The target was a DNA-directed DNA polymerase from a viral metagenome.

Target sequence: MEYSLKEGIGGMMTECSFLAIDLSQIELRVAAHVSQDPTMLDVFRNDGDMHMTTACHMFGLPPEKIEDKAHRRPAKTVNFGTIYLISAKGLWSQFQHEGLTEFSERDCQHFLDSWRETYPGFFDWVEEVKAEARRTGMVRDMFGRIRWIPELKSYLPYVREAGIRQAVNAPIQSGAGGILKEAMRRLTPIIHEWQTAYGVVCRPLLQVHDELIFEVEDEYIPIIAPQFHEVMCTAVELTVPVKVDVECGKNWKQLEAYTI

Starting nanobody, numbered sequentially like the target: EVQLVESGGGLVQPGRSLTLSCAASGFTFSNNVVTWYRQAPGKQRELVAFIMIGIIFYADSVKGRFTISRDNAKNSIYLQMNSLRPEDTALYYCAAAVRLERRRGDLEQYWGQGTQVTVSS

Predicted complex (target, then binder):
């Protein structure tokens, strides 16, 4: 049965906005989940910011003295670089790319050493993954999906080291991607009902990294945004909460935070 | 005039049950999306459950314990809350999206006043 309240109204003059829904720090949350690092768990279970925590330890500053550009931005680069086993030289190169030219390679080594001291459980997990990968030639993600890594059998040490980085990277990247896929799988019937039973414009436009972007009729955003937020937050159970950030607007380069 | 009125809250011991109701006047629930929210002091509002025509959704924190249902004859939505826990303590309220006019742009979301649920030993 069609909805009479909707059928008589011209969708022909419908205004829409972008609704962007992002899995907040999901790769770091997956790293916390698979490694069970106590510091990471504490951060995320207390609704904290791992970039802030890392910045405080890297620079030896209390949270109120952390500046976004000077401290938190470098800490963000260190967090992502380190979970993917970046070297000090690699981190330094990444900082040059980002215009953070004040840090030497020695500074970068210090940042990596600080990270290892802050999150030691992560490296315990890395050693477990390396051992399993060397023994079996493969790794499994949190969903049980297998990635074969033939580089681990190479007689070239450089190729074997690339294989080790792949073995560590794959469970984290695959875990993050799998959460997003499960979120979309659960959203699909809701999207379909909005479109078919209610005649509402509500359609996926794009997936970029950890973000889903939808086109949604303006009038329905206050209803749809809370639905999508909650469905995505509960799509997969981790040992830390899955947090979702919502933005909307007419210009996808200038989306604004949407309060649920 | 559209009104939503919640009732059925109260003080209960952990493990017990309550039934909340959301009664509507001025529109019918059968065509509308209805959402139960709750808000504990000092916490953000959270979605507990919603009902569409072919879909019922429950937040993970209540799934298996709470059941949403509809009584068209009484124009009411119910939330049956079983196996209550102290963390379920909150102000519970329902919201419905109502289009009073048949034109786009007249969609309104209406909120009830809320009913308090307190679970303590």
């Amino acid at each position: 049965m069609e909805y009479s309240l909707k059928e008589g109204i011209g969708g022909m003059m419908t205004e829409c906005s972008f609704l962007a829904i992002d899995l907040s720090q999901i790769e770091l949350r997956v790293a916390a989940h698979v490694s069970q690092d106590p510091t990471m768990l504490d951060v995320f279970r207390n609704d904290g910011d791992m970039h802030m925590t890392t910045a405080c330890h890297m620079f030896g500053l209390p949270p109120e003295k952390i500046e976004d550009k000077a401290h938190r931005r470098p800490a963000k680069t260190v967090n992502f670089g380190t979970i993917y086993l970046i070297s000090a030289k690699g981190l330094w190169s990444q900082f040059q790319h980002e215009g953070l030219t004040e840090f030497s390679e020695r500074d970068c080594q210090h940042f990596l050493d600080s990270w290892r001291e802050t999150y030691p459980g992560f490296f315990d997990w890395v050693e477990e993954v390396k051992a399993e990968a060397r023994r079996t030639g493969m790794v499994r993600d949190m969903f049980g999906r297998i990635r074969w890594i033939p580089e681990l059998k190479s007689y070239l040490p450089y190729v074997r080291e690339a294989g080790i980085r792949q073995a560590v990277n794959a469970p984290i990247q695959s875990g993050a991607g799998g959460i997003l896929k499960e979120a979309m799988r659960r959203l699909t019937p809701i999207i379909h009902e909005w479109q078919t039973a209610y005649g509402v414009v509500c359609r996926p436009l794009l997936q970029v990294h950890d973000e889903l972007i939808f086109e949604v009729e303006d009038e329905y955003i206050p209803i749809i945004a809370p639905q999508f937020h909650e469905v995505m937050c509960t799509a997969v159970e981790l040992t830390v909460p899955v947090k979702v950030d919502v933005e909307c607007g007419k210009n996808w380069k200038q989306l604004e935070a949407y309060t649920i | 005039e559209v009104q939503l009125v919640e009732s059925g809250g109260g003080l209960v011991q952990p493990g017990r049950s309550l039934t909340l109701s959301c009664a509507a006047s001025g529109f019918t629930f059968s065509n509308n999306v209805v959402t139960w929210y709750r808000q504990a002091p000092g916490k953000q509002r959270e979605l507990v459950a919603f009902i569409m025509i072919g879909i019922i959704f429950y937040a993970d924190s209540v799934k298996g314990r709470f059941t949403i249902s509809r009584d068209n004859a009484k124009n009411s939505i119910y939330l049956q809350m079983n196996s209550l826990r102290p963390e379920d303590t909150a102000l519970y309220y329902c919201a419905a999206a109502v289009r009073l006019e048949r034109r786009r742009g007249d969609l309104e979301q209406y909120w009830g006043q809320g009913t308090q649920v307190t679970v303590s030993s």

All structures and effects on binding were predicted by computation, and none was measured.

The first variant, I53Y/R99V, was predicted to bind worse than the starting nanobody, which remained the working design. In the binder's CDR2, Ile53 had rested against target Tyr198 and formed backbone hydrogen bonds to Glu193 and Tyr198, while Arg99 in CDR3 had hydrogen-bonded to target Tyr220. A valine side chain cannot supply that bond, but the variant could not be placed reliably, so its contacts were unknown.

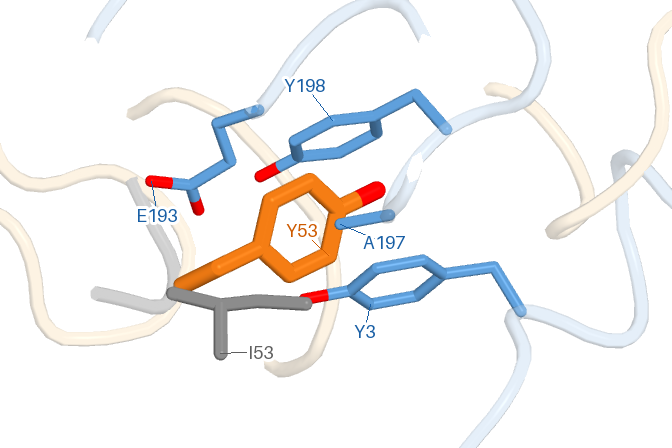
I53Y overlaid on the earlier pose near target Glu193 and Tyr198, with the old side chain gray, the new one orange and target residues blue. Here and below, any dashes link polar atoms that lie close in one sampled model; the text counts only contacts that most of the models share.

M52H/I55H was also predicted to impair binding. In CDR2, Met52 had lain against target Glu193, Trp194 and Tyr198, and Ile55 against Pro189, Ile190 and Glu193. No dependable pose emerged, but histidine may have been too polar for this largely hydrophobic helical surface.

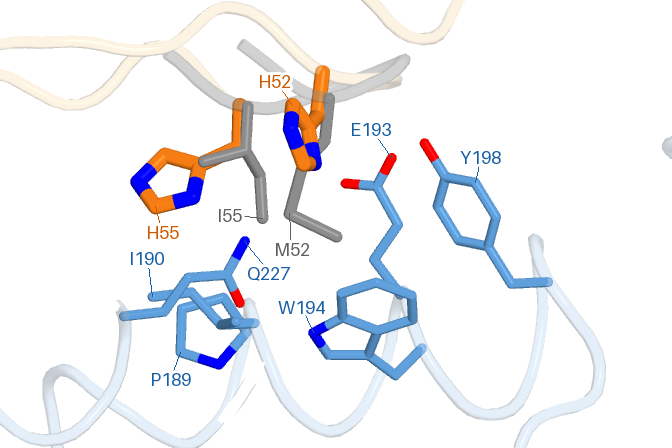
M52H/I55H beside target Pro189, Ile190, Glu193 and Trp194.

Predicted binding was worse with F50L/R102Y/R104G. The substitutions removed the CDR2 ring that had packed against target Gln227 and the CDR3 salt bridge from Arg104 to target Glu217; Arg102 had lacked a stable partner. Either loss could have mattered, and the new arrangement was uncertain.

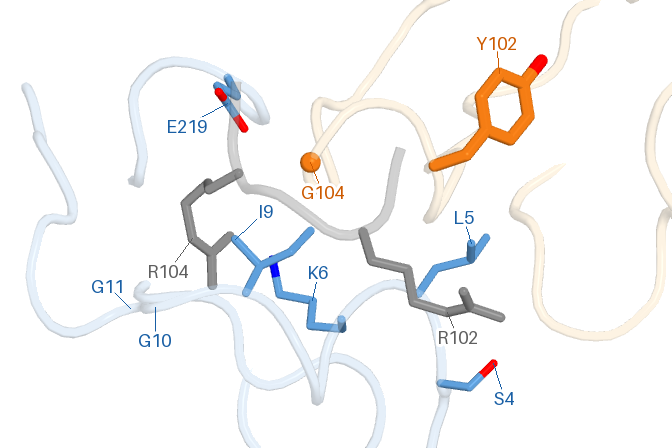
R102Y/R104G with target Leu5, Lys6, Ile9 and Glu219.

The M52H/I55Y variant was predicted to bind worse and had no well-defined pose. Tyrosine at binder position 55, facing target Pro189 and Ile190, thus also failed alongside His52. Because both pairs contained M52H, the effect of changing Ile55 could not be separated.

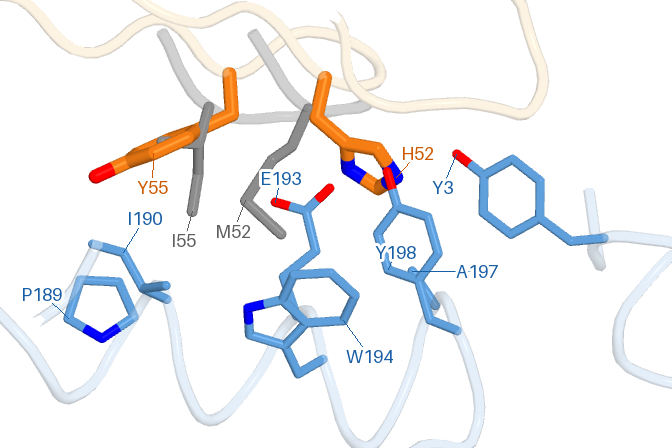
M52H/I55Y near target Pro189, Ile190, Trp194 and Tyr198.

I53Y/I55L/R99V was predicted to impair binding. It added a conservative change to the first variant, keeping an aliphatic side chain for target Pro189 and Ile190. The pose remained unresolved, and the two shared substitutions may have been enough to explain the result.

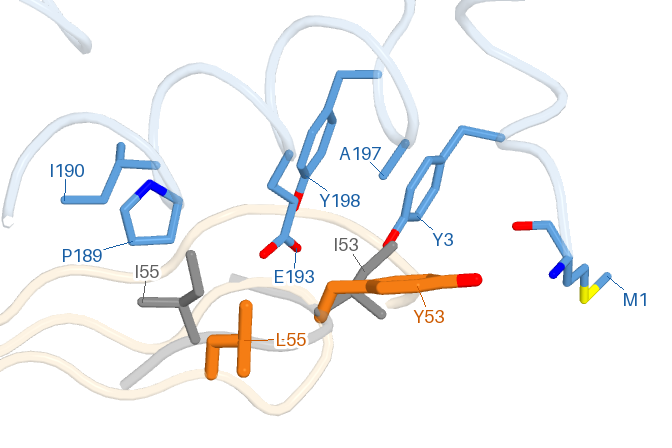
I53Y/I55L with target Pro189, Ile190, Glu193 and Tyr198.

The combination G54D/A59F/L107Q was predicted to bind worse. In CDR2, the Gly54 backbone had hydrogen-bonded to target Glu193 and Ala59 had grazed Glu230, while Leu107 in CDR3 had leaned on target Tyr220. Repulsion between Asp54 and Glu193, or lost leucine packing, was plausible, although no reliable complex was available to distinguish them.

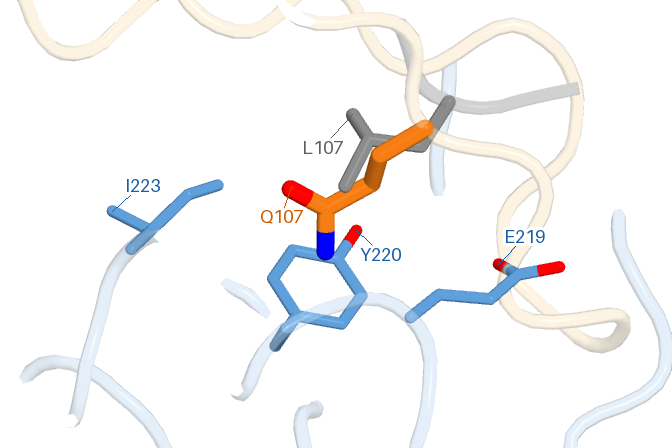
L107Q beside target Glu219, Tyr220 and Ile223.

On its own, F50N was predicted to impair binding. Phe50 had packed against target Gln227, and a small polar amide probably could not cover the same surface. Although the variant's placement was uncertain, this single substitution tied the loss to binder position 50.

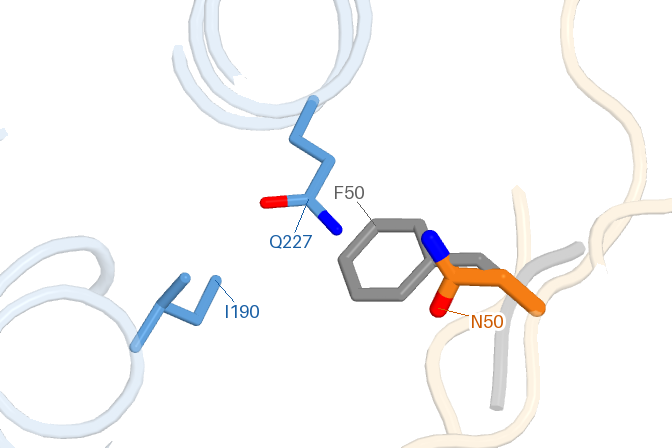
F50N near target Ile190 and Gln227.

V33W/G105A gave worse predicted binding, with no trustworthy pose. Val33 in CDR1 had sat against target Trp194 and Tyr198, whereas Gly105 in CDR3 had only brushed Glu219. Tryptophan may have been too large for the space beside the two target rings.

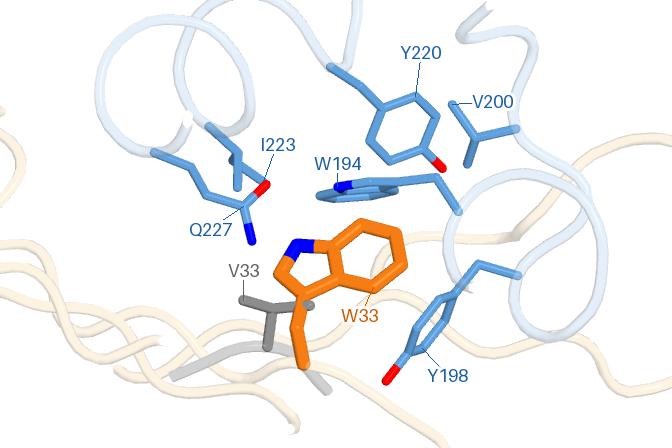
V33W among target Trp194, Tyr198, Ile223 and Gln227.

N32G/I53A was predicted to improve binding and became the working design. In CDR1, Asn32 had made no lasting contact, and Gly32 lightly touched target Tyr198. Ala53 kept the backbone hydrogen bond to Tyr198 but no longer packed against it, and exchanged its bond to target Glu193 for packing. Binder Arg99 also moved its hydrogen bond from Tyr220 to the Tyr198 backbone. Smaller residues may have let the loops settle more comfortably around Tyr198.

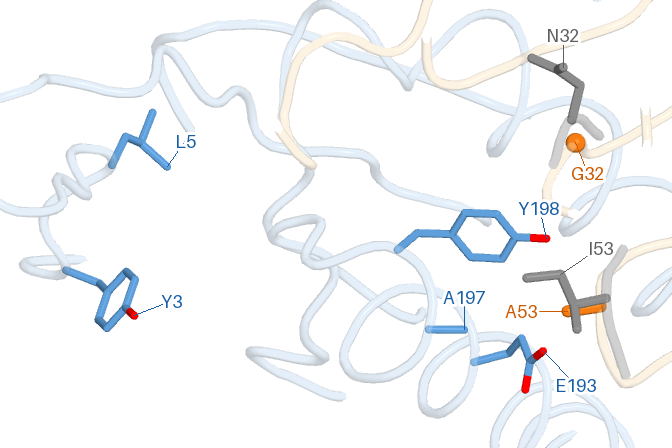
N32G/I53A near target Glu193, Ala197 and Tyr198.

On that background, V33L/A53G/R104P was predicted to bind better, and all three substitutions were carried forward. Leu33 retained packing against target Trp194 and engaged Tyr198 through a backbone hydrogen bond in place of packing. Gly53 gave up alanine's contacts and only skimmed Tyr198, while position 104 had no steady partner as either arginine or proline. Elsewhere, binder Gln109 gained packing against Tyr220, and Ala59 lost it against Glu230. Leucine may have suited the aromatic patch, but its contribution was not isolated.

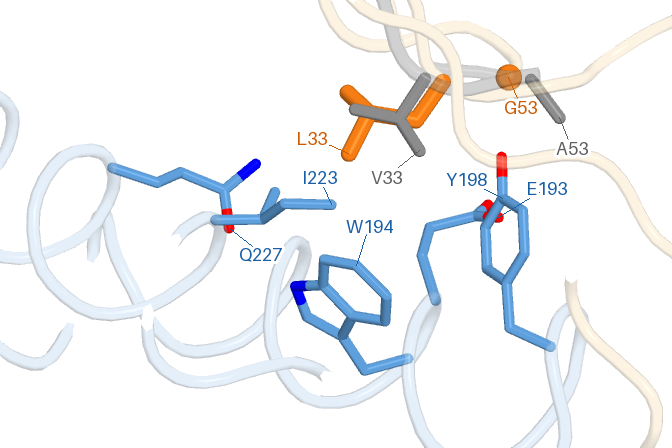
V33L/A53G beside target Glu193, Trp194 and Tyr198.

L33V/F50Y/G53M was predicted to bind far worse than this working design and could not be positioned with confidence. It shortened the side chain facing target Trp194 and restored bulk at binder position 53. It also added a hydroxyl to Phe50, which by then lay against target Ile190, Gln227 and Val231, a mostly nonpolar site that might accommodate one poorly.

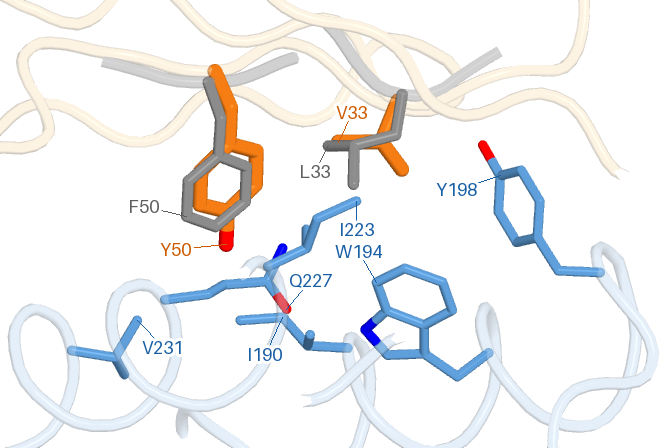
L33V/F50Y with target Ile190, Trp194, Gln227 and Val231.

N31H/G32Y/F57M was predicted to impair binding severely. Binder Asn31 had formed a backbone hydrogen bond to target Tyr198, with Gly32 close by, and Phe57 in CDR2 had covered target Glu230, Val231 and Thr234. Without a credible pose, crowding near Tyr198 and loss of the flat phenyl ring both remained possible explanations.

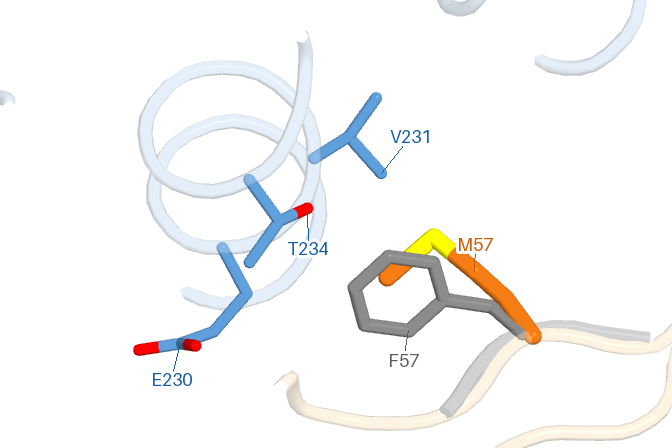
F57M near target Glu230, Val231 and Thr234.

The single CDR3 substitution D106H was predicted to improve binding and joined the working design. Asp106 had made no consistent contact, whereas His106 lightly met target Glu219 and Tyr220, and binder Leu33 gained packing against Tyr198. Given so little direct contact, the benefit may have come from removing a negative charge near Glu219.

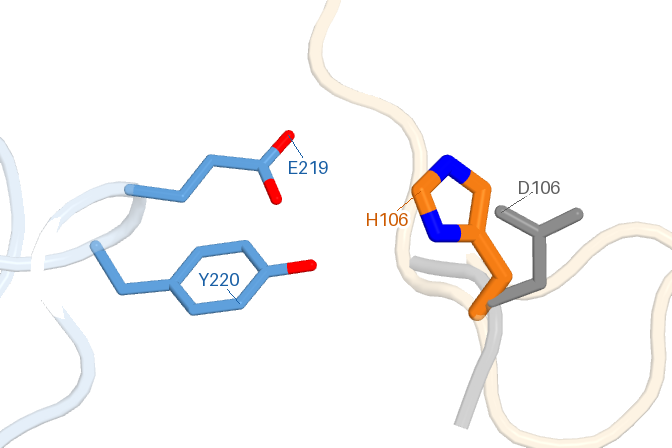
D106H beside target Glu219 and Tyr220.

With G32Q/Q109E, the nanobody was predicted to bind worse. Gln109 in CDR3 had hydrogen-bonded to the backbone of target Glu219 and packed against Tyr220 and Ile223; Glu109 kept only the Ile223 contact. Glutamate lacks the amide donor and may have been repelled by Glu219. Gln32, like glycine, merely grazed Tyr198. Binder Leu33, Leu47 and Met52 also lost packing against Tyr198, Pro226 and Ile190, respectively.

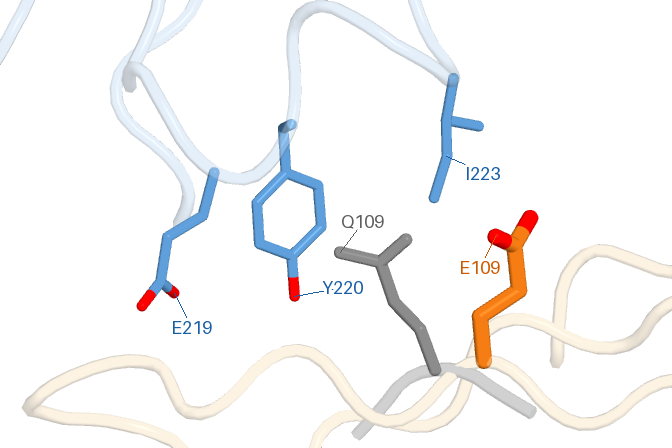
Q109E with target Glu219, Tyr220 and Ile223.

G32H/L33F/L107I was predicted to bind far worse. His32 remained marginal at target Tyr198, while Phe33 kept leucine's contacts and added target Ile223 and Gln227. However, Ile107 lost leucine's contact with target Trp194, binder Met52 lost Ile190, and Gln109 lost both its Glu219 hydrogen bond and its Tyr220 packing. The larger ring or the altered branching at position 107 may have displaced CDR3, outweighing the local gains.

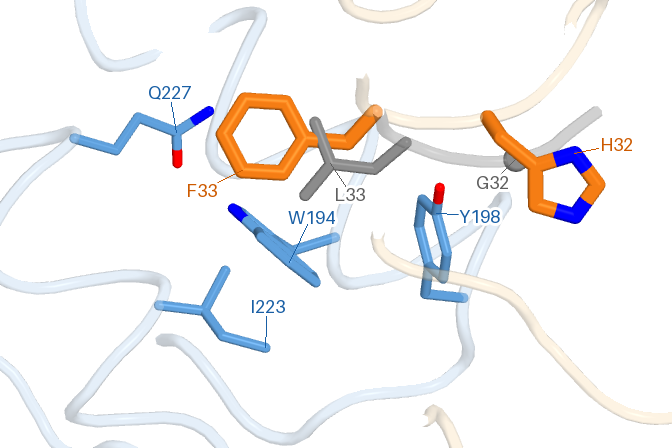
G32H/L33F near target Trp194, Tyr198, Ile223 and Gln227.

The best design overall therefore carried N32G/V33L/I53G/R104P/D106H and was predicted to bind far better than the start, with a confidently modelled interface.

Its sequence: EVQLVESGGGLVQPGRSLTLSCAASGFTFSNGLVTWYRQAPGKQRELVAFIMGGIIFYADSVKGRFTISRDNAKNSIYLQMNSLRPEDTALYYCAAAVRLERRPGHLEQYWGQGTQVTVSS

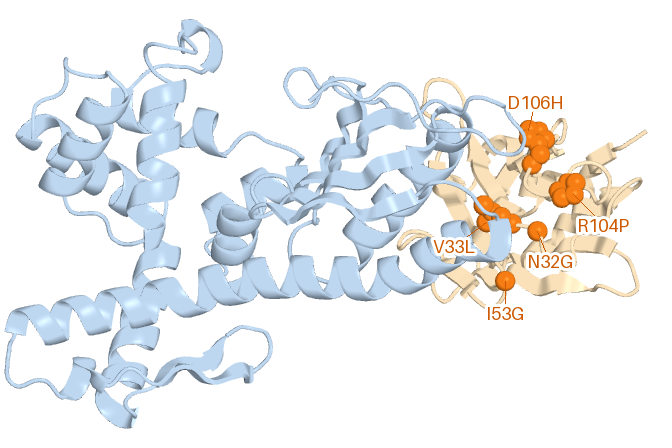
The whole final complex, with the target pale blue, the binder pale orange and side chains differing from the start as orange spheres.

Taken together, the predictions favored a binder that covered the target's helices with closely fitting hydrophobic side chains. Leu33, Met52 and Leu107 gathered around target Trp194 and Tyr198, Ile55 covered Pro189 and Ile190, and the rings of Phe50 and Phe57 shared Val231. Framework Leu47 and Asp60 extended the interface to target Pro226 and Thr234. Hydrogen-bond donors completed it, with Arg99 and Gln109 reaching the backbones of target Ala197 and Glu219.

The predictions also favored small residues at binder positions 32 and 53, near target Tyr198, and histidine over aspartate at 106. They disfavored acidic side chains near target Glu219, large aromatics at binder position 33, and more polar replacements in the hydrophobic CDR2 contacts. Only the preferences at positions 50 and 106 rested on single substitutions; the others were inferred from combinations.